Mutations at the interface between a nanobody and a DUF4440 domain protein

A site that mixes exposed hydrophobic side chains, charges of both signs and open loop backbone requires a binder to bury nonpolar surface without stranding polar groups. The DUF4440 domain-containing protein from Methanosarcinaceae posed this problem for a 112-residue nanobody (VHH).

Target sequence: MTTEDVLNTIENLSRQLQSAIGSQNTNEITKLYTENPKFLPRGGDIPQFDPLPENRWSKEYLSAYWEKVFRIPTMGCCKYIQRVNNIEVLGDVAYEIGTYHLAADTGVGEDLEEGAYFILWKKEDDQWKIAVHILNTGSSPKW

Starting nanobody: EVQLVESGGGLVQAGGSLRLSCVASGITLDDDLNAWYRQPPGNERDWVATIFYGMKAYADSVKGRFTVSRDNAKNTLYLQMNSLEPEDTATYYCWDDDYEIWGQGTLVTVSS

Predicted complex (target, then binder):
């Protein structure tokens, strides 16, 4: 498999992720991740070093996170958009860096969050999957 | 025991400001989805604002005037209300999504 073939595969999987989030299909979201994904959503506060929830590195945590996003009243028509800036293939791993927007698609909605993202792709059982996904917000909460 | 206790309501003139607080006990607000709702006299409870991690969303009627925030160290949810209008008169409730509980409410009355 050539580097170009891998890049095309990852690009297609990135579009599938955007589509799965846009259709609010958490099963299709979690299928794109490894068995124990390191999902780090953004926040105003960095978590303290107290014990993390037992399921922190799990598809269950990932699914619960997106389900709560979808319950925000303005998210009924949400869009998640990624714009890749840089992607590099390193054998059975690849990394991707870019910008993202998460917005309500109601015609009067505004971005709920935007920032940079990082994704580490890993080949698992002959399939490319997301092993690490970091959302780095560009906005600070006003207080 | 698990409870949410709102405070900070009162009588205020139009154009004024109030800050509501919701103190949680028996649960941790932390990274949970928390929200403010309001019930105008004689009406149904309406959504006002939501916070989940750093993500904030607002009803159209309060955008630009209200700000939701959370202080995890104090286990407290806040609603800063500026440029208040008589239509903002309501009992305000906080909500926790994981425990599916409401507070008892705090009354805000905005006089013209």
């Amino acid at each position: 498999m050539t580097t170009e073939d891998v890049l095309n595969t990852i690009e297609n999987l990135s579009r599938q992720l955007q589509s799965a989030i846009g259709s609010q299909n958490t099963n299709e979201i979690t299928k794109l991740y490894t068995e124990n994904p390191k999902f780090l959503p953004r926040g105003g506060d960095i978590p303290q070093f107290d014990p993390l929830p037992e399921n922190r590195w799990s598809k269950e945590y990932l699914s619960a996170y997106w389900e709560k996003v979808f319950r925000i009243p303005t998210m009924g028509c949400c869009k998640y958009i990624q714009r890749v800036n840089n992607i590099e293939v390193l054998g059975d791993v690849a990394y991707e860096i870019g910008t993202y927007h998460l917005a309500a698609d109601t015609g009067v909605g505004e971005d709920l969050e935007e920032g940079a993202y990082f994704i580490l792709w890993k080949k698992e059982d002959d399939q490319w999957k997301i092993a690490v996904h970091i959302l780095n917000t560009g906005s600070s909460p006003k207080w | 025991e698990v409870q949410l206790v709102e405070s900070g309501g009162g009588l205020v003139q139009a154009g004024g400001s109030l800050r509501l607080s919701c103190v949680a006990s028996g649960i941790t607000l932390d990274d949970d989805l928390n929200a403010w709702y309001r019930q105008p006299p004689g009406n149904e409870r309406d959504w006002v604002a939501t916070i989940f991690y750093g993500m904030k969303a607002y009803a159209d009627s309060v955008k630009g005037r209200f700000t939701v925030s959370r202080d995890n160290a104090k286990n407290t949810l806040y609603l800063q209300m500026n440029s208040l209008e008589p239509e903002d008169t309501a009992t305000y409730y906080c909500w926790d999504d994981d425990y599916e509980i409401w507070g008892q409410g705090t009354l805000v009355t905005v006089s013209s």

All structures were predicted, and all binding outcomes were computed from their interfaces rather than measured. Residues were numbered sequentially along each chain, not by an antibody scheme. At each step a script mutated the best design so far, termed the reference.

Step 1 introduced Y53F in CDR2, and predicted affinity was about maintained. Like the tyrosine, binder Phe53 lay against target Pro41, Arg42, Gly43 and Tyr65, but it lacked the hydrogen bond to Tyr61. The hydroxyl therefore appeared to contribute little. The starting design remained the reference.

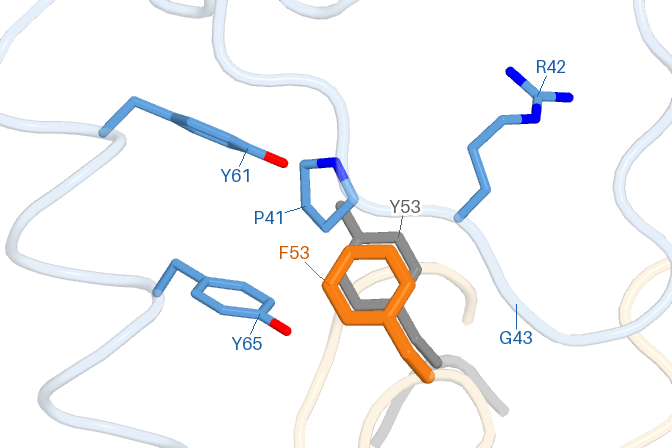
Y53F beside target Pro41, Arg42, Gly43, Tyr61 and Tyr65, with the old side chain gray, the new one orange and target residues blue. These views use one predicted model apiece and draw its polar contacts as dashes; the text goes by what most predictions agree on, which may be fewer bonds.

In step 2, the effect of F52E in CDR2 was to reduce predicted binding sharply. Binder Phe52 had rested on Tyr65, Lys68 and Val69 of a target helix, whereas the variant could not be placed reliably. Burying a carboxylate against this largely nonpolar surface was probably costly, and the mutation was discarded.

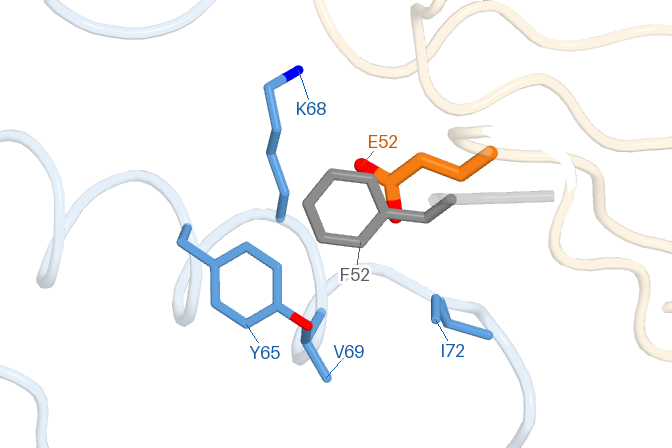
F52E with target Tyr65, Lys68, Val69 and Ile72.

Engineered into CDR2 at step 3, M55I tightened modelled binding. Binder Ile55 kept the methionine's contacts with target Val69, Leu102 and Leu112, and exchanged Ile72 for Glu113. A compact, β-branched side chain may have fitted this hydrophobic patch with less loss of flexibility. M55I was carried forward.

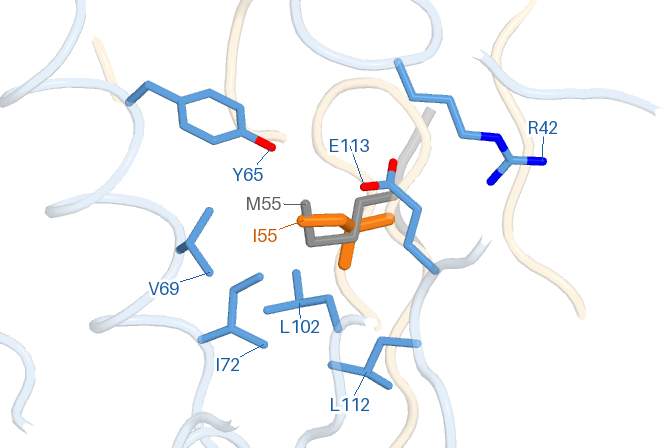
M55I among target Val69, Ile72, Leu102, Leu112 and Glu113.

The step 4 variant, F52R, behaved in the prediction as a severely compromised binder and was dropped. The ring that had covered target Tyr65, Lys68 and Val69 was gone, and no dependable binding geometry emerged. Since both charges had fared badly, the position seemed to need nonpolar, perhaps aromatic, packing.

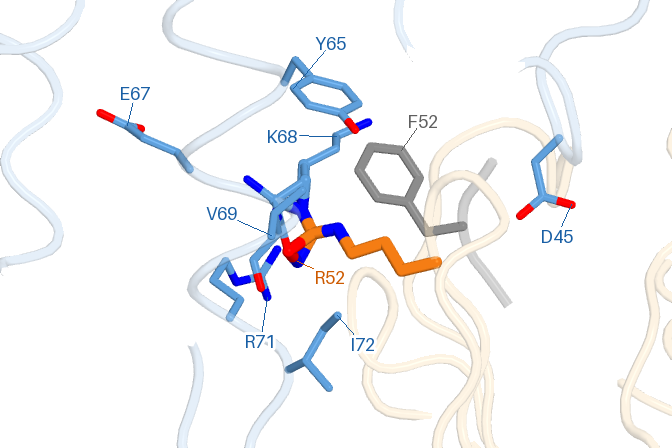
F52R with target Tyr65, Lys68, Val69 and neighbouring residues.

Step 5 assessed Y53S together with D97L and D98E in CDR3, and computed binding was far weaker than that of the reference. Binder Ser53 only grazed the target loop around Gly43 and made no hydrogen bond to Tyr61. Binder Leu97 touched target Arg71 without the former salt bridge, while Glu98, though still acidic, lost target Lys68 and found no steady partner. The nanobody shifted, and its Asp32 and Leu33 also parted from Lys68. No single mutation could be blamed, and none was kept.

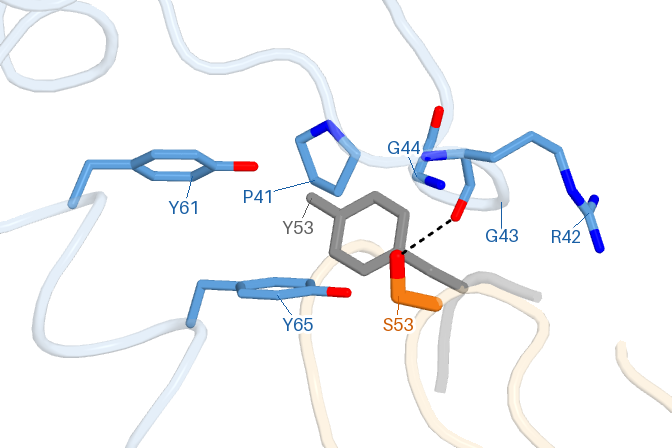
Y53S beside target Pro41 through Gly44, Tyr61 and Tyr65.

Introducing F52Q, D97Y and D98T at step 6 lowered predicted binding. The nanobody docked differently, its Gln52 hydrogen bonding to target Arg42 instead of covering the helix. The CDR3 salt bridges gave way to backbone hydrogen bonds with target Lys68, and binder Tyr97 lay against target Lys68, Ile72 and Trp143. These contacts apparently did not repay the combined losses, and the reference stood.

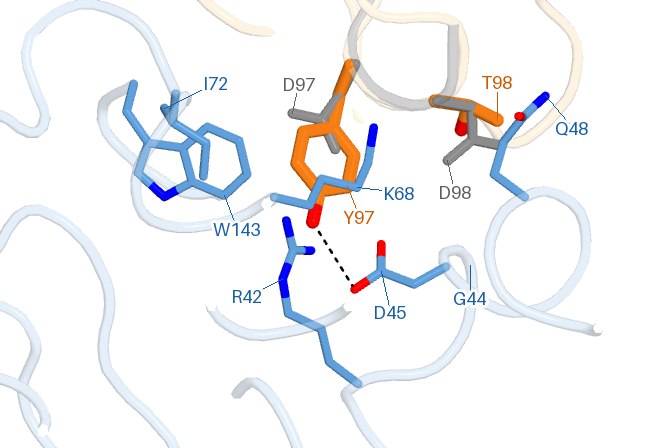
D97Y and D98T near target Lys68, Ile72 and Trp143, with the old binder laid onto the new pose.

Step 7 made I55F, and expected affinity worsened greatly. Binder Phe55 retained target Val69, Leu102, Leu112 and Glu113 and added Ile72, so the contacts alone did not explain the decline. The rigid ring may have been too bulky for the patch. Isoleucine was retained.

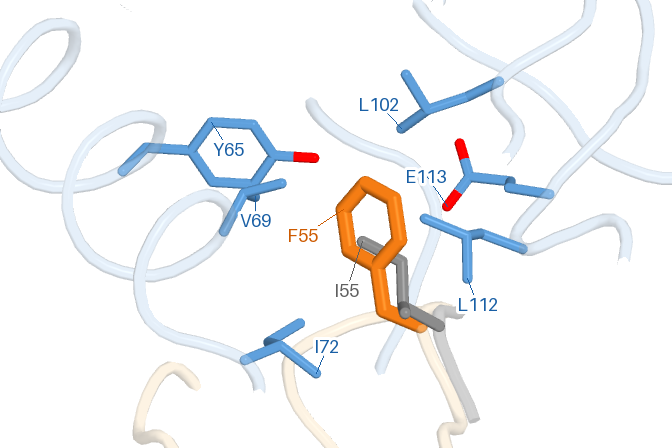
I55F among target Val69, Ile72, Leu102, Leu112 and Glu113.

What A57N did at step 8 was reduce modelled binding. In CDR2, binder Ala57 had only brushed target Ile72, Thr74 and Leu112. The asparagine contacted Leu112 and hydrogen bonded to Thr74 and the Pro73 backbone, while binder Ile55 gained target Ile72. Stripping water from the amide possibly cost more than these bonds returned, and the mutation was set aside.

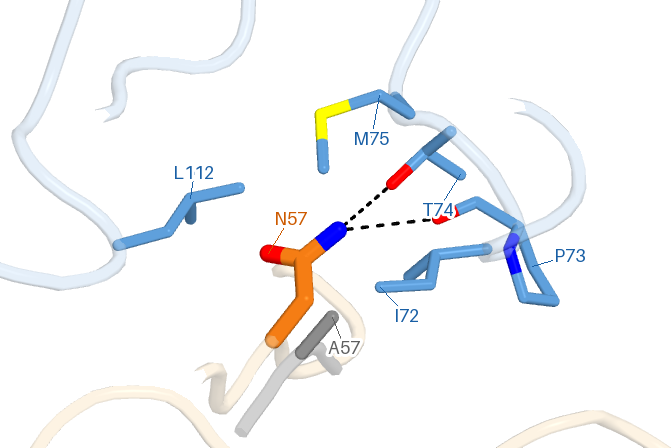
A57N beside target Ile72, Pro73, Thr74 and Leu112.

Built into the reference at step 9, D30V in CDR1 with Y53R and G54S in CDR2 tightened predicted binding. Binder Asp30 had sat near the like charge of target Asp45, whereas Val30 lay against target Phe49. Binder Arg53 kept target Pro41, Tyr65 and the Tyr61 hydrogen bond, trading Arg42 for Gly43. Binder Ser54 replaced the glycine's backbone hydrogen bonds to target Arg42 with packing, and hydrogen bonded to Glu113. Elsewhere, binder Lys63 reached target Glu110, and binder Asp97 added a salt bridge to Lys68 and packing against Arg71. Relief of repulsion plausibly helped, but the contributions were not isolated. All three mutations were carried forward.

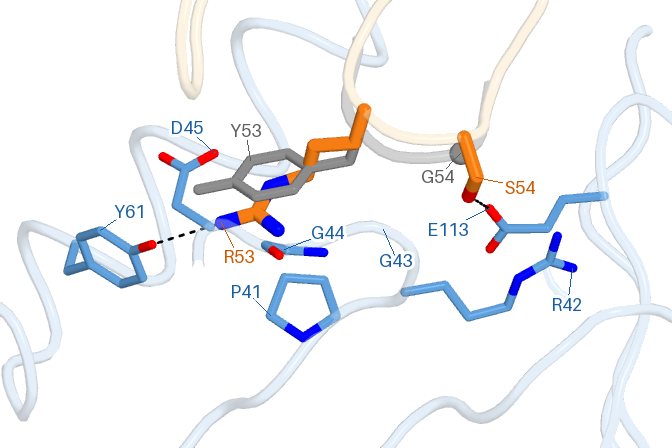
Y53R and G54S with target Pro41 through Asp45, Tyr61 and Glu113.

The variant assessed at step 10 combined L33Y, R53M and I55L, and its computed binding was weaker than that of the reference. In CDR1, binder Tyr33 kept target Lys68 and added Ile72 and a hydrogen bond to the Arg71 backbone. Binder Leu55 added target Val69 and Ile72, and binder Ser54 and Asn72 gained bonds to loop backbone. However, binder Met53 could not hydrogen bond to target Tyr61, and Asp97 lost its newly acquired contacts. Because Y53F had shed the Tyr61 bond harmlessly, that loss alone was a doubtful explanation. The set was discarded.

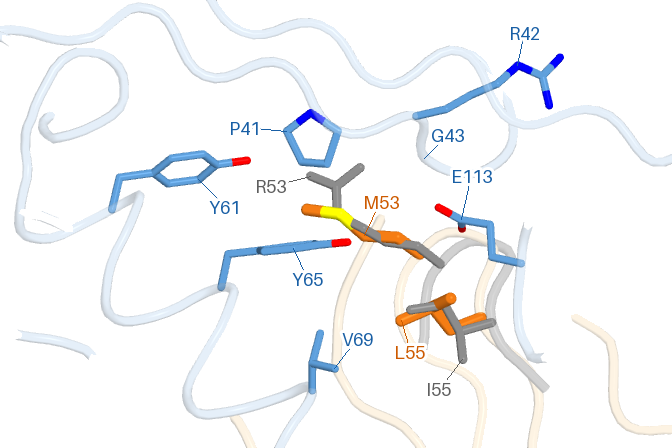
R53M and I55L with target Pro41, Gly43, Tyr61, Tyr65, Val69 and Glu113.

Step 11 introduced D31N in CDR1, and predicted affinity improved. Binder Asp31 had made only glancing contact with target Tyr61 and Lys68. Asn31 settled against target Gly44 and hydrogen bonded to the Asp45 backbone, probably because a neutral hydrogen bond donor suited this acidic loop. Nearby, binder Thr28, Val30 and Leu33 gained target Asp50, Ile46 and Arg71, respectively. This variant became the reference.

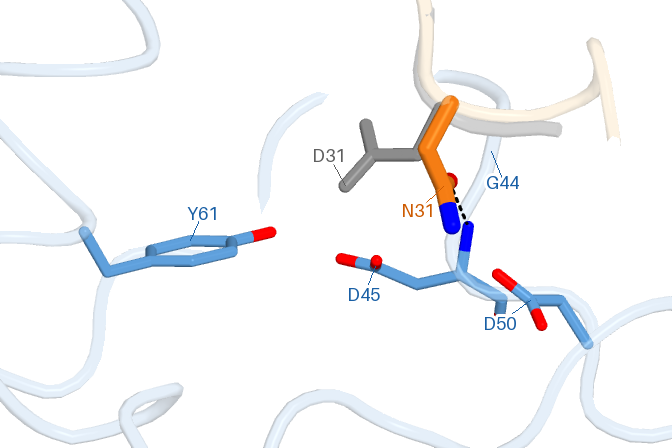
D31N beside target Gly44, Asp45, Asp50 and Tyr61.

At step 12, the effect of T50H in CDR2 was a large reduction in modelled binding. Binder His50 kept the threonine's contact with target Ile72 and added Pro73, but binder Thr28, Val30 and Asn31 lost their packing against target Asp50, Phe49 and Gly44, respectively. The larger side chain may have levered CDR1 away. Threonine stayed.

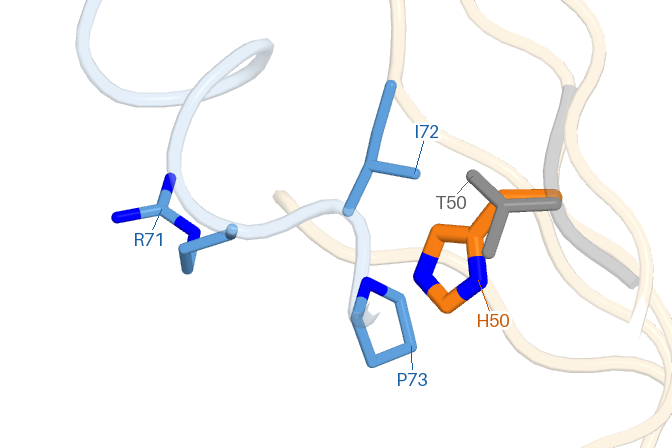
T50H beside target Arg71, Ile72 and Pro73.

Placed in the reference at step 13, V30R loosened predicted binding. Binder Arg30 formed a salt bridge with target Asp50 but gave up the valine's contacts with Ile46 and Phe49. Binder Thr28 and Asn72 lost target Asp50 and Phe49, respectively, and Asn31 lost its hydrogen bond. The ion pair seemed a poor exchange for close nonpolar packing, and valine was kept.

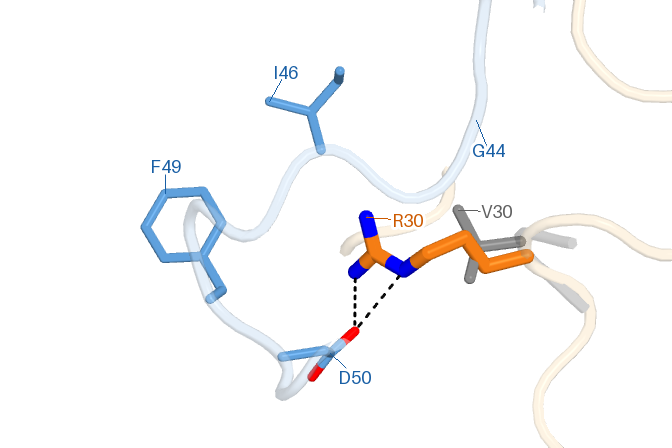
V30R with target Gly44, Ile46, Phe49 and Asp50.

The step 14 variant, carrying N31D, F52V and D98R, was predicted to be a much poorer binder and was rejected. Its placement was too uncertain to assign contacts. The mutations removed the amide beside target Gly44 and Asp45, the ring on the helix and a negative charge facing Lys68, so any of them could have contributed.

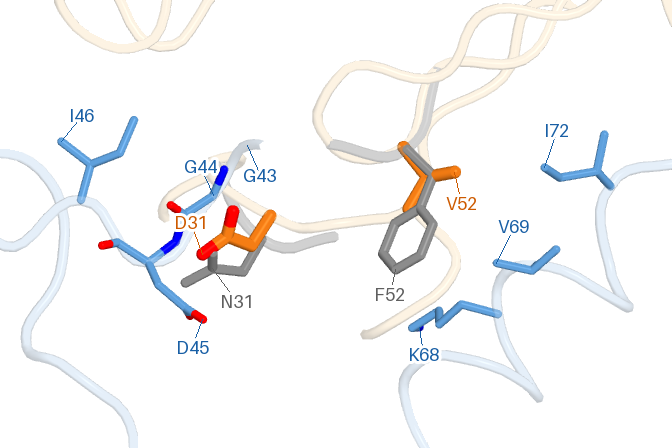
N31D and F52V near target Gly44, Asp45, Lys68 and Val69, with the variant laid onto the earlier design's pose.

Introducing D98S at step 15 lowered expected binding. Binder Ser98 still reached target Lys68, but through a hydrogen bond in place of a salt bridge, suggesting that the charge mattered. Binder Val30 also traded target Ile46 for Asp50, and binder Arg53 lost target Gly44. The reference was unchanged.

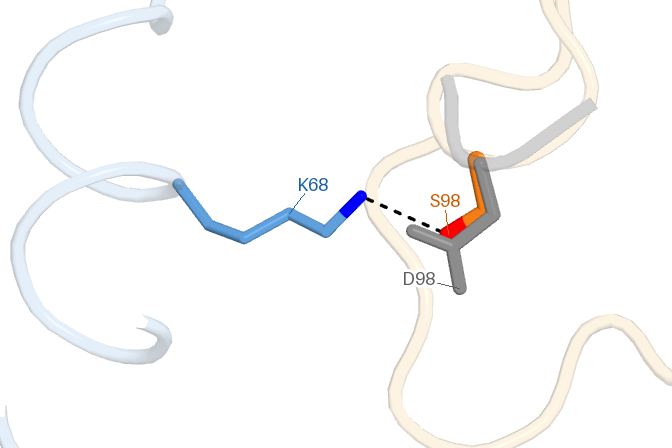
D98S beside target Lys68.

The best design overall came from step 11 and carried D30V, D31N, Y53R, G54S and M55I. Its predicted binding was far better than that of the start, and its interface was modelled with confidence.

Final nanobody: EVQLVESGGGLVQAGGSLRLSCVASGITLVNDLNAWYRQPPGNERDWVATIFRSIKAYADSVKGRFTVSRDNAKNTLYLQMNSLEPEDTATYYCWDDDYEIWGQGTLVTVSS

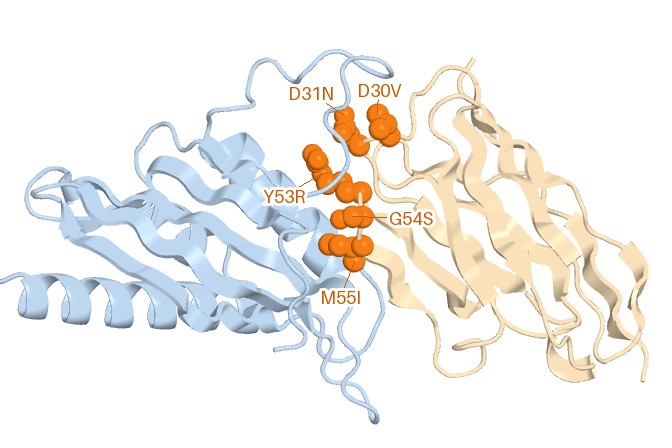
The whole final complex, with the target pale blue, the binder pale orange and side chains that differ from the start as orange spheres.

For this target, the predictions favored a hydrophobic core, with binder Phe52 on the helix at Tyr65, Lys68 and Val69, and a compact, branched Ile55 against target Leu102 and Leu112. Binder aspartates at 32, 97 and 98 paired with target Lys68 and Arg71, although only position 98 was tested alone. Along the target loop from Gly44 to Asp50, the preference was for uncharged binder residues, a small hydrophobe at 30 and an amide at 31. Binder position 53 accepted an aromatic ring or arginine, which in the final model formed a salt bridge with target Asp45, while Ser54 bonded to target Glu113.

The predictions disfavored charge at binder position 52, a bulky ring at 50 or 55, asparagine at 57, arginine at 30 and loss of the aspartate at 98. Added contacts often accompanied weaker predicted binding, so matching the size and charge of each side chain to its patch appeared to matter more than touching more of the target.